Antibody Fv substitutions at the surface of a RelE/ParE family toxin

A glutamate stands out on one helix of the target, a bacterial type II toxin-antitoxin system RelE/ParE family toxin, placing a negative charge amid largely hydrophobic neighbors. The site also takes in a second helical stretch and an N-terminal strand. All structures and outcomes described here are computed predictions, and none has been checked by experiment.

Target sequence: MKLVIVPPALAELQDAADHYALQGGIKLGADFVAEFERVANLLLTIPQLGSPAHGARRYFMSKFPYCVIYQVIPDEVRILAVAHQRRRPGYWRGRNTKI

Starting Fv: VH: QVQLPESGPRLVKPSETLSLTCSVSGERISPVLQSWTWIRQHPGKGLEWIGNIRRYEDTNYSPSLKTRLTISIDTSKNQFYLRLNSATAADTAVYYCARSDVIFLNIGGIYYNMDVWGQGTTVTVSS VL: DIVMTQSPLSLPVTPGEPASISCRSSQSLLNSNGNNYLDWYLQKPGQSPQLLIYLVSNRASGVPDRFSGSGSGTYFTLKISRVEAEDVGVYYCMQSLQSPYTFGQGTKVEIK

Predicted complex (target, then binder):
Amino acid sequence: MKLVIVPPALAELQDAADHYALQGGIKLGADFVAEFERVANLLLTIPQLGSPAHGARRYFMSKFPYCVIYQVIPDEVRILAVAHQRRRPGYWRGRNTKI
Amino acid sequence: QVQLPESGPRLVKPSETLSLTCSVSGERISPVLQSWTWIRQHPGKGLEWIGNIRRYEDTNYSPSLKTRLTISIDTSKNQFYLRLNSATAADTAVYYCARSDVIFLNIGGIYYNMDVWGQGTTVTVSS
Amino acid sequence: DIVMTQSPLSLPVTPGEPASISCRSSQSLLNSNGNNYLDWYLQKPGQSPQLLIYLVSNRASGVPDRFSGSGSGTYFTLKISRVEAEDVGVYYCMQSLQSPYTFGQGTKVEIK
């Protein structure tokens, strides 16, 4: 089982971390990345942990108002979005792999 | 294809600062899930890990160089840097930069492999 | 610092025959996550090092299946089942369990 982060999701992760680094200092930005890494590991270990959301699955980060949107395909957990909770649900549609 | 050309002065005088640039082409630098590493190889010798940077300014330095060493990243220029103060003849080497992508492990934890290397640049520290 | 010791340091080979390189660490490379943080690199003549094997036994992209790695704890082995002329160069093991990351001295593989 491997973890893949699609380019739009990587951009969202980077933007969120940069936002926290600017607002709360470099350590807060690093803390956001560390929390994402913890969640990514968790989802790789227990892929069905998140709840269904608009053709994908969703798991909320415990320390930040963000969720990780992902899909599970053979031998892969694919991160589709790192989304602020206030973003319109389902905006990540179109990032799915065709299978 | 990702390429990591190293650049900087080929000759550095003793006591001066050795400064190198790794320019990244073929991808955007991501400080969030990548680790950027400097390695050197002394003439006729093996490889020596110098240090890395990840998560903005999370640096790890070789203890033998730590007091003289700074590694930094500039995402706007798509570059990362090596600065080694107070150079001596012992710093004469070929210097490589390397990229590591994060790999998430099934049981937990993360791993960084150095999957892309620059071509190397030779620096001589001599009068 | 974890000291990495390779054997042999020089390995003359005949194409078509197997080759084996060992790597010993001064401390266990086993992480609490069950993985051993041991990698193998190849530096071909006149080239930069390239990743060959990561986490003991995983081949990097594009690495032929004649290369295999094994071992655990403090003792690790790289094997080439049938050496080809393009396999010449210096092989390094490296640990990435703890900073500073450290390489073995290298094993020079060359055609006899």
């Amino acid at each position: 089982m491997k973890l893949v982060i699609v380019p739009p999701a990587l951009a969202e992760l980077q933007d969120a971390a940069d936002h926290y680094a600017l607002q709360g200092g470099i350590k807060l930005g690093a803390d956001f990345v560390a929390e994402f890494e913890r969640v990514a590991n968790l989802l790789l270990t227990i892929p069905q942990l998140g709840s269904p959301a608009h053709g994908a699955r969703r798991y909320f980060m415990s320390k930040f108002p963000y969720c990780v949107i992902y899909q599970v395909i053979p031998d892969e957990v694919r991160i589709l979005a790192v989304a602020h909770q206030r973003r319109r649900p389902g905006y990540w549609r179109g990032r799915n792999t065709k299978i | 294809q990702v390429q990591l050309p190293e650049s900087g002065p080929r000759l550095v005088k003793p006591s001066e600062t050795l400064s190198l640039t790794c320019s990244v082409s073929g991808e955007r630098i991501s400080p969030v899930l990548q680790s950027w590493t400097w390695i050197r190889q002394h003439p006729g010798k093996g490889l020596e890990w110098i240090g890395n940077i990840r998560r903005y300014e999370d640096t790890n330095y070789s203890p033998s160089l730590k007091t003289r060493l700074t590694i930094s990243i500039d995402t706007s220029k798509n570059q990362f840097y090596l600065r080694l103060n107070s150079a001596t003849a012992a710093d004469t080497a070929v210097y490589y930069c390397a990229r590591s992508d994060v790999i998430f492990l099934n049981i937990g934890g993360i791993y960084y492999n150095m999957d892309v290397w620059g071509q190397g640049t030779t620096v001589t520290v001599s009068s | 610092d974890i000291v990495m010791t390779q054997s042999p340091l020089s390995l003359p080979v005949t194409p078509g025959e197997p080759a084996s390189i060992s790597c010993r660490s001064s401390q266990s490379l086993l992480n609490s996550n069950g993985n051993n943080y041991l990698d193998w690199y190849l530096q071909k003549p006149g080239q930069s090092p390239q990743l060959l094997i990561y986490l003991v036994s995983n081949r990097a992209s594009g690495v032929p299946d004649r290369f295999s790695g094994s071992g655990s704890g403090t003792y690790f082995t790289l094997k080439i089942s049938r050496v080809e002329a393009e396999d010449v160069g210096v092989y390094y093991c490296m640990q990435s369990l703890q900073s500073p990351y450290t390489f073995g001295q290298g094993t020079k593989v060359e055609i006899k």

Numbering is sequential along each chain. In the starting model, heavy-chain S30, P31, V32 and L33 of CDR-H1 cover target L10, L13, Q14 and V33. In CDR-H2, heavy-chain R55 forms a salt bridge with the glutamate, target E37, while heavy-chain Y56 lies against target A17 and D18. Heavy-chain F104 of CDR-H3 rests on target L3, E37 and A40. Each candidate is built on and compared with the reference, the best design up to that point.

The first candidate combines heavy-chain R54K, N106E and I110N and is expected to enhance affinity. Heavy-chain I110 only grazes target E37 and N41, whereas asparagine hydrogen-bonds to both, plausibly a better match for this polar patch. Position 106 trades a backbone hydrogen bond to target T45 for packing against L44, and position 54 makes no consistent contact with either side chain. The individual contributions are unresolved, and all three substitutions enter the reference.

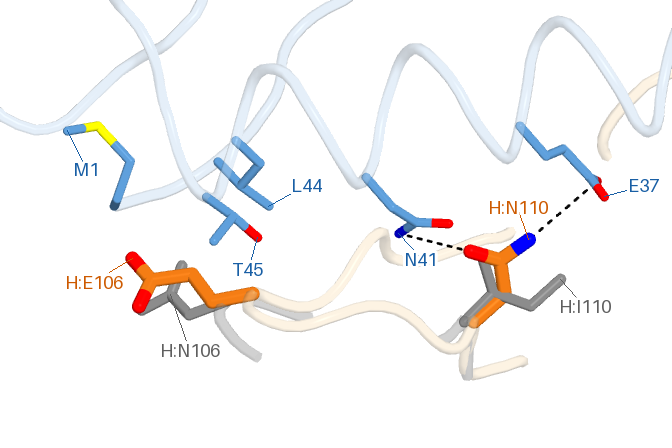
Heavy-chain N106E and I110N near target E37, N41, L44 and T45, with old side chains in gray, new ones in orange and target residues in blue. Here and below, any dashes link polar atoms that lie close in one sampled model; some don't hold up in repeat predictions, and the text doesn't count them.

Heavy-chain E106N, G108L and N110I together are expected to reduce affinity sharply. Two of these restore starting residues, removing the glutamate on target L44 and the asparagine bonded to E37 and N41. The third puts leucine in place of a CDR-H3 glycine that skims target N41, which may restrict the loop. No reliable pose emerges, and the reference stands.

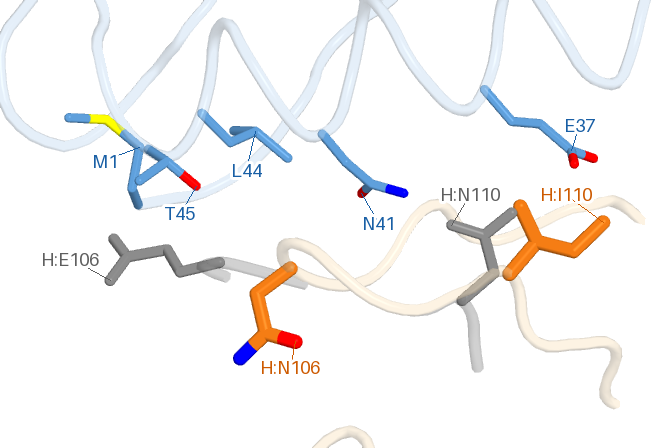
Heavy-chain E106N and N110I, with target M1, E37, N41, L44 and T45.

With heavy-chain E106I and N110D, the change is expected to hurt substantially. Aspartate loses the asparagine's hydrogen bonds, perhaps because its charge is repelled by target E37. The binder shifts, and isoleucine 106 lies on target L3, F36 and E37 instead of L44. Heavy-chain V32 also leaves target L13 and Q14. The pair is discarded.

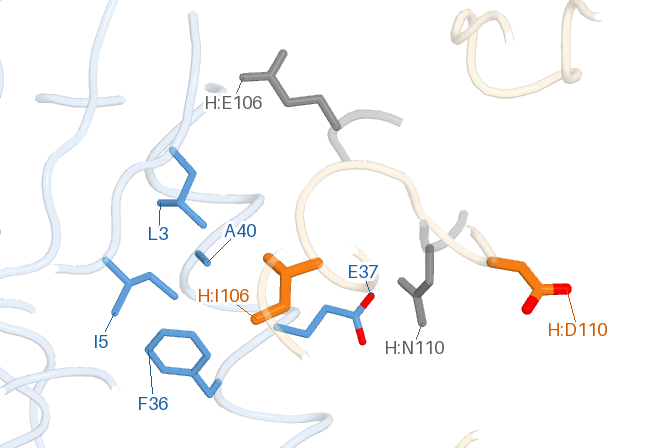
Heavy-chain E106I and N110D, with the old binder laid onto the new pose beside target L3, F36 and E37.

The candidate carrying heavy-chain R55P, F104I and E106K is expected to reduce affinity greatly. Heavy-chain R55 has no stable contact to lose in this reference, but isoleucine removes the ring lying on target L3, E37 and A40, and lysine reverses the charge next to L44. The model gives no dependable pose to distinguish these effects, and none of the three is kept.

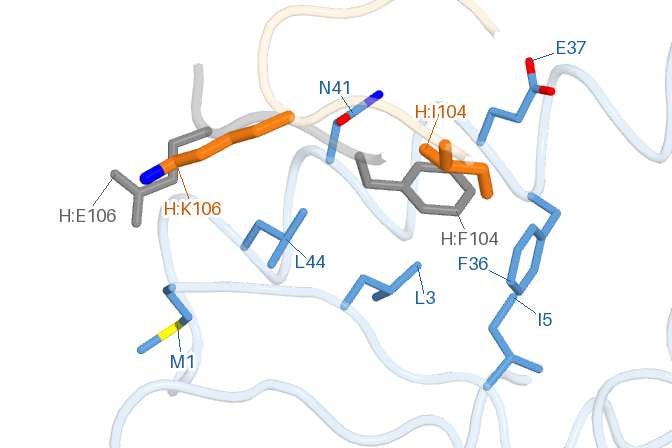
Heavy-chain F104I and E106K, with target L3, F36, E37 and L44.

Heavy-chain Y56M, F104Q and Y112F are jointly expected to hurt severely. In the reference, heavy-chain Y56 packs against target A17, A21, I26, G29 and A30 and forms hydrogen bonds at A17 and D18. Methionine lacks its ring and hydroxyl, glutamine brings a polar group to the mostly nonpolar seat of heavy-chain F104, and position 112 loses a hydroxyl near target E37. The binder cannot be placed with confidence, so the reference remains.

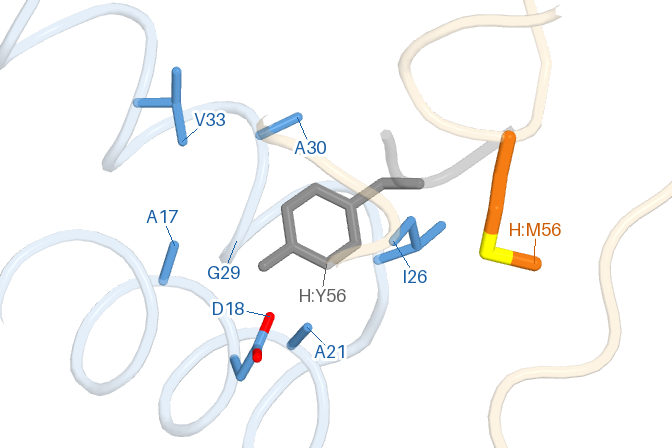
Heavy-chain Y56M, with target A17, D18, A21, I26, G29 and A30.

Pairing heavy-chain P31S with Y56W is expected to leave affinity essentially unchanged. Tryptophan covers the same patch as tyrosine and reaches target V33, but gives up the hydrogen bonds. Position 31 exchanges packing on target Q14 for a backbone hydrogen bond, and heavy-chain S30 bonds to Q14 too. Gains and losses may cancel, and the pair is not adopted.

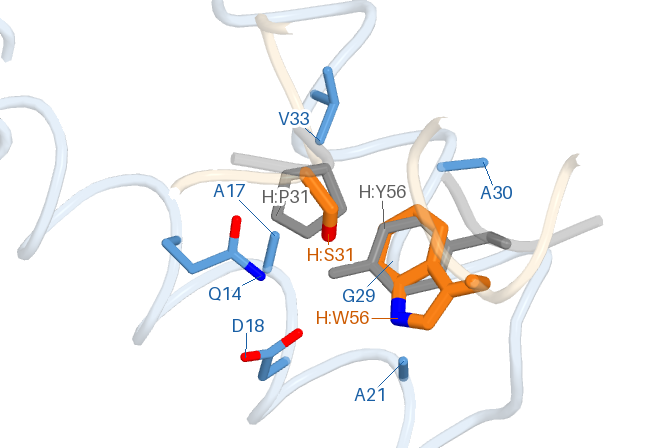
Heavy-chain Y56W and P31S, with target Q14, A17, D18 and V33.

Heavy-chain F104S with L105F is expected to reduce affinity by a wide margin. Serine is too small to cover target L3, E37 and A40 as phenylalanine does. The new ring at position 105, whose backbone bonds to target N41 in the reference, apparently cannot compensate. No convincing pose is found, and the candidate is set aside.

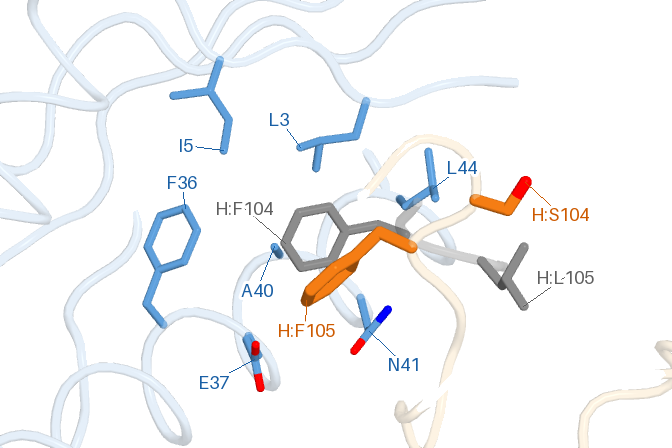
Heavy-chain L105F and F104S laid onto the earlier pose, with target L3, E37, A40 and N41.

The combination of heavy-chain V32L and F104Y is expected to hurt. Tyrosine keeps a ring against target L3, reaches I5 and F36 and hydrogen-bonds to E37, but loses A40. Leucine 32 moves off target L13 and Q14 toward A17, G29 and A30, and in the shifted pose heavy-chain L33 leaves target L10. The larger side chains may displace the binder more than the added bond is worth. The reference is retained.

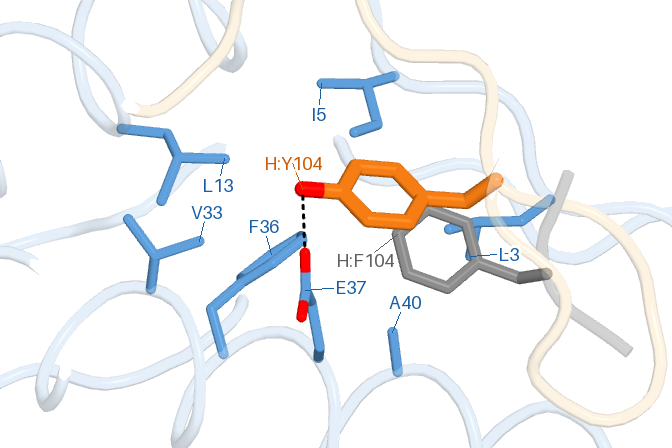
Heavy-chain F104Y, with target L3, I5, F36, E37 and A40.

For heavy-chain I103L and E106N, the pairing is expected to reduce affinity markedly. Heavy-chain I103 has no persistent target contact, although its branching could shape CDR-H3, and asparagine replaces the glutamate on target L44. The pose is uncertain, and because the starting design accommodates asparagine here, the contacts do not explain so large a loss. Neither substitution is retained.

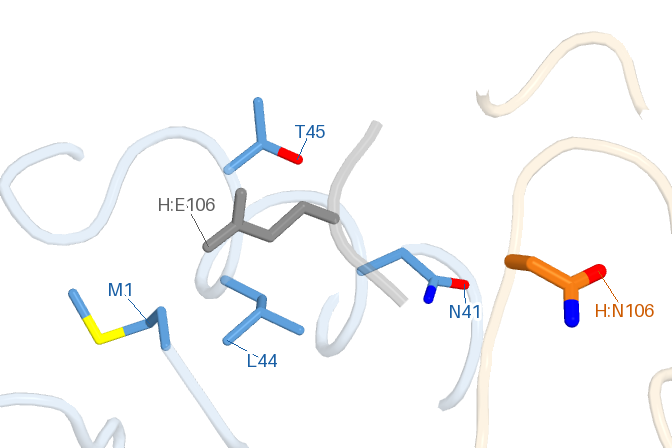
Heavy-chain E106N laid onto the earlier pose, with target M1, N41, L44 and T45.

Heavy-chain Y56H and L105I are together expected to hurt considerably. Histidine is shorter and more polar than the tyrosine spanning target A17 to A30. Isoleucine branches close to the backbone, which at position 105 bonds to target N41. Either could matter, but no trustworthy pose is available to tell, and the reference holds.

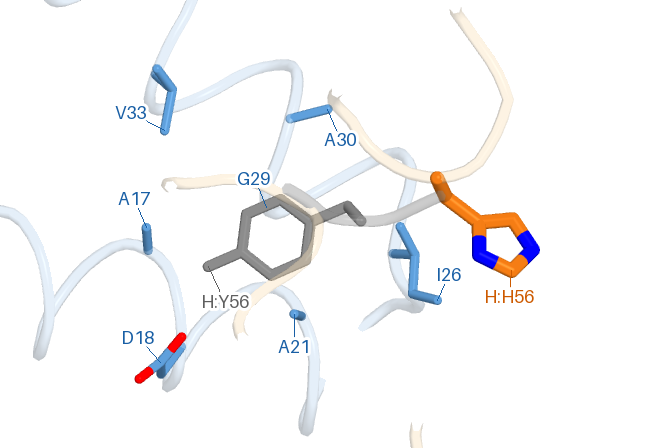
Heavy-chain Y56H, with target A17, D18, A21, I26, G29 and A30.

Introducing heavy-chain R55Q and F104W is expected to reduce affinity. Glutamine gains contact with target V33, and tryptophan adds F36 and L44 to the phenylalanine's partners. However, heavy-chain E106 loses target L44 and heavy-chain L33 loses target L10, suggesting that the wider ring covers surface at its neighbors' expense. The candidate is dropped.

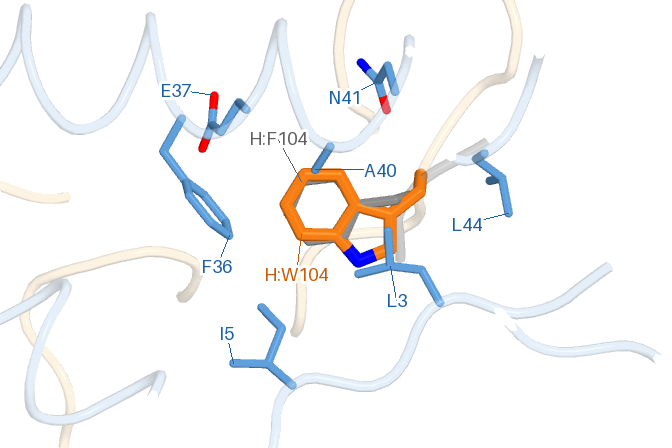
Heavy-chain F104W, with target L3, F36, E37, A40 and L44.

Heavy-chain I107G combined with light-chain N35Y is expected to help. The contacts do not account for this. Position 107 only brushes target T45 before and after, light-chain position 35 in CDR-L1 has no stable contact in either form, and heavy-chain L105 loses its backbone bond to target N41. Glycine may let CDR-H3 turn more easily, though this is conjecture. Both substitutions join the reference.

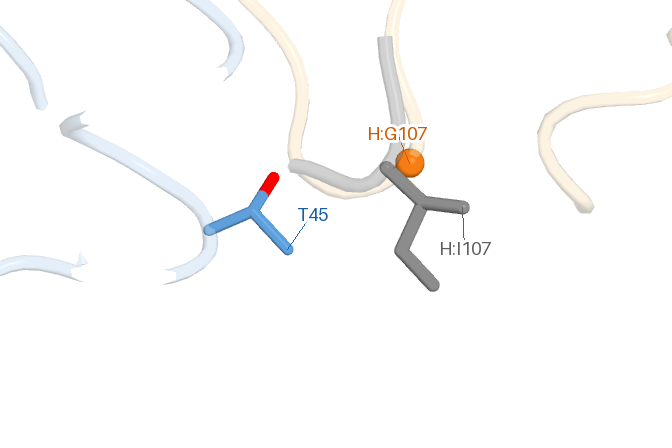
Heavy-chain I107G beside target T45.

The candidate with heavy-chain R55H and N110K is expected to enhance affinity. In the current reference, heavy-chain R55 forms a salt bridge with target E37. Histidine relinquishes it and lies against target A30 and V33, while lysine 110 replaces the asparagine's hydrogen bond to E37 with packing and a salt bridge. The compensating charge thus comes from CDR-H3. Heavy-chain E106 also gains packing and a hydrogen bond at target M1. This candidate becomes the reference.

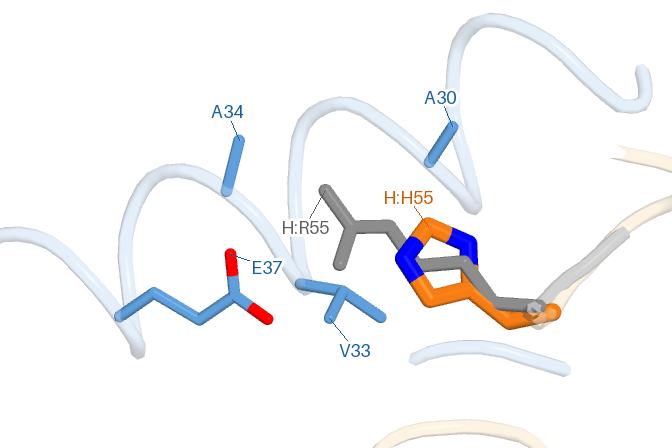
Heavy-chain R55H, with target A30, V33, A34 and E37.

Heavy-chain V32L and G109W are expected to neither help nor hurt appreciably. Leucine again abandons target L13 and Q14, settling on A30 and V33, and tryptophan loses the glycine's backbone bond to N41 without finding a partner. As the pose shifts, heavy-chain H55 loses its packing, but heavy-chain R28 gains salt bridges with target D15 and D18, possibly offsetting the losses. The reference is unchanged.

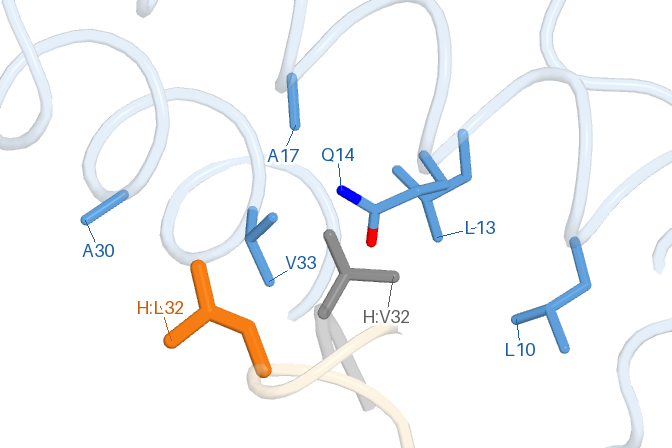
Heavy-chain V32L, with target L13, Q14, A17, A30 and V33.

Together, heavy-chain S30K, Y56D and L105N are expected to reduce affinity steeply. The binder adopts a different pose, in which lysine 30 pairs with target D15 but loses the serine's contact with L10. Aspartate keeps none of the tyrosine's contacts and may be unwelcome near target D18. Asparagine 105 merely grazes target L3, without the backbone bond to N41 that leucine has regained in the current reference. All three are left behind.

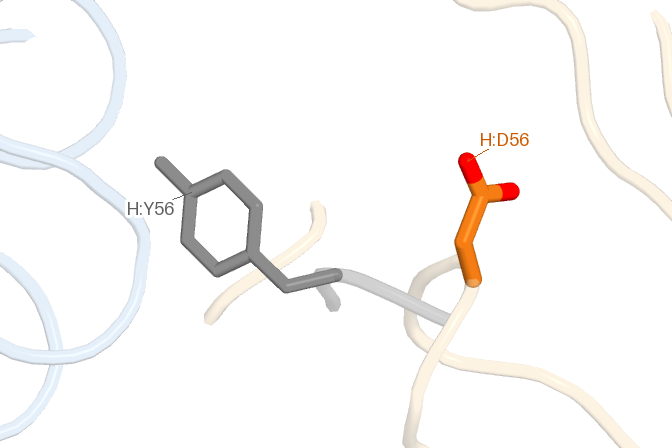
Heavy-chain Y56D, with the old binder laid onto the new pose and no target residue close enough to draw.

Heavy-chain S30M with Y56P is expected to help. Methionine gives up the serine's hydrogen bond to target Q14 but lies along L10, A11 and Q14, a surface suited to a long nonpolar side chain. Proline makes no lasting contact, and heavy-chain H55 also disengages. In the shifted pose, heavy-chain R28 bonds to target D15 and the backbone of A11, and heavy-chain L33 reaches target F36. A better CDR-H1 fit may outweigh the lost CDR-H2 contacts, so the tyrosine appears dispensable in this setting. Both substitutions are kept.

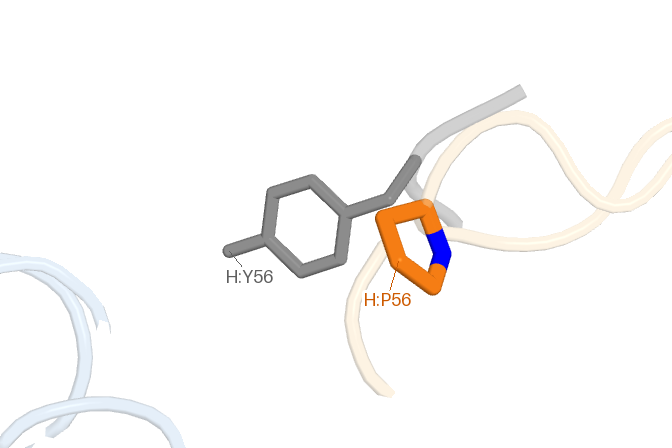
Heavy-chain Y56P, with the old binder laid onto the new pose and no target residue within drawing range.

This last reference is the best design overall, with a confidently modelled interface and a predicted affinity far above that of the start. It carries heavy-chain S30M, R54K, R55H, Y56P, N106E, I107G and I110K, and light-chain N35Y.

Final Fv: VH: QVQLPESGPRLVKPSETLSLTCSVSGERIMPVLQSWTWIRQHPGKGLEWIGNIKHPEDTNYSPSLKTRLTISIDTSKNQFYLRLNSATAADTAVYYCARSDVIFLEGGGKYYNMDVWGQGTTVTVSS VL: DIVMTQSPLSLPVTPGEPASISCRSSQSLLNSNGYNYLDWYLQKPGQSPQLLIYLVSNRASGVPDRFSGSGSGTYFTLKISRVEAEDVGVYYCMQSLQSPYTFGQGTKVEIK

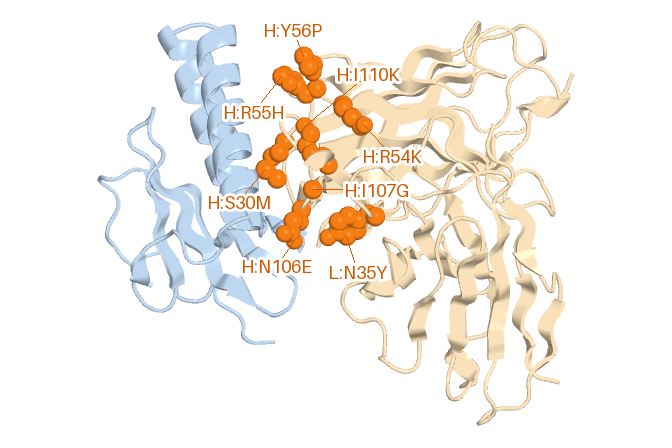
The final complex, with the target in pale blue, the binder in pale orange and side chains that differ from the start as orange spheres.

The predictions favor a binder that spans the target's helices and N-terminal strand. On the helices, they favor nonpolar side chains at heavy-chain M30, V32 and L33 against target L10, A11, L13, Q14, V33 and F36. Positive charges meet the acidic residues, with heavy-chain R28 at target D15 and D18 and heavy-chain K110 at target E37. Phenylalanine is the preferred residue at heavy-chain 104, where it covers target L3, F36, E37 and A40. Along the strand, the backbones of heavy-chain F104 and E106 pair with those of target L3 and M1. Heavy-chain I103 packs against target K2 and V4, heavy-chain L105 against K2, and light-chain Y35 and N58 add hydrogen bonds to target M1 and K2, respectively.

The predictions disfavor an acidic residue at heavy-chain 110 and any tested replacement of heavy-chain F104 or L105, with larger rings at 104 costing less than nonaromatic side chains. Leucine at heavy-chain 32 accompanies a shifted pose and no gain. These preferences are inferences, since every candidate changes several residues at once.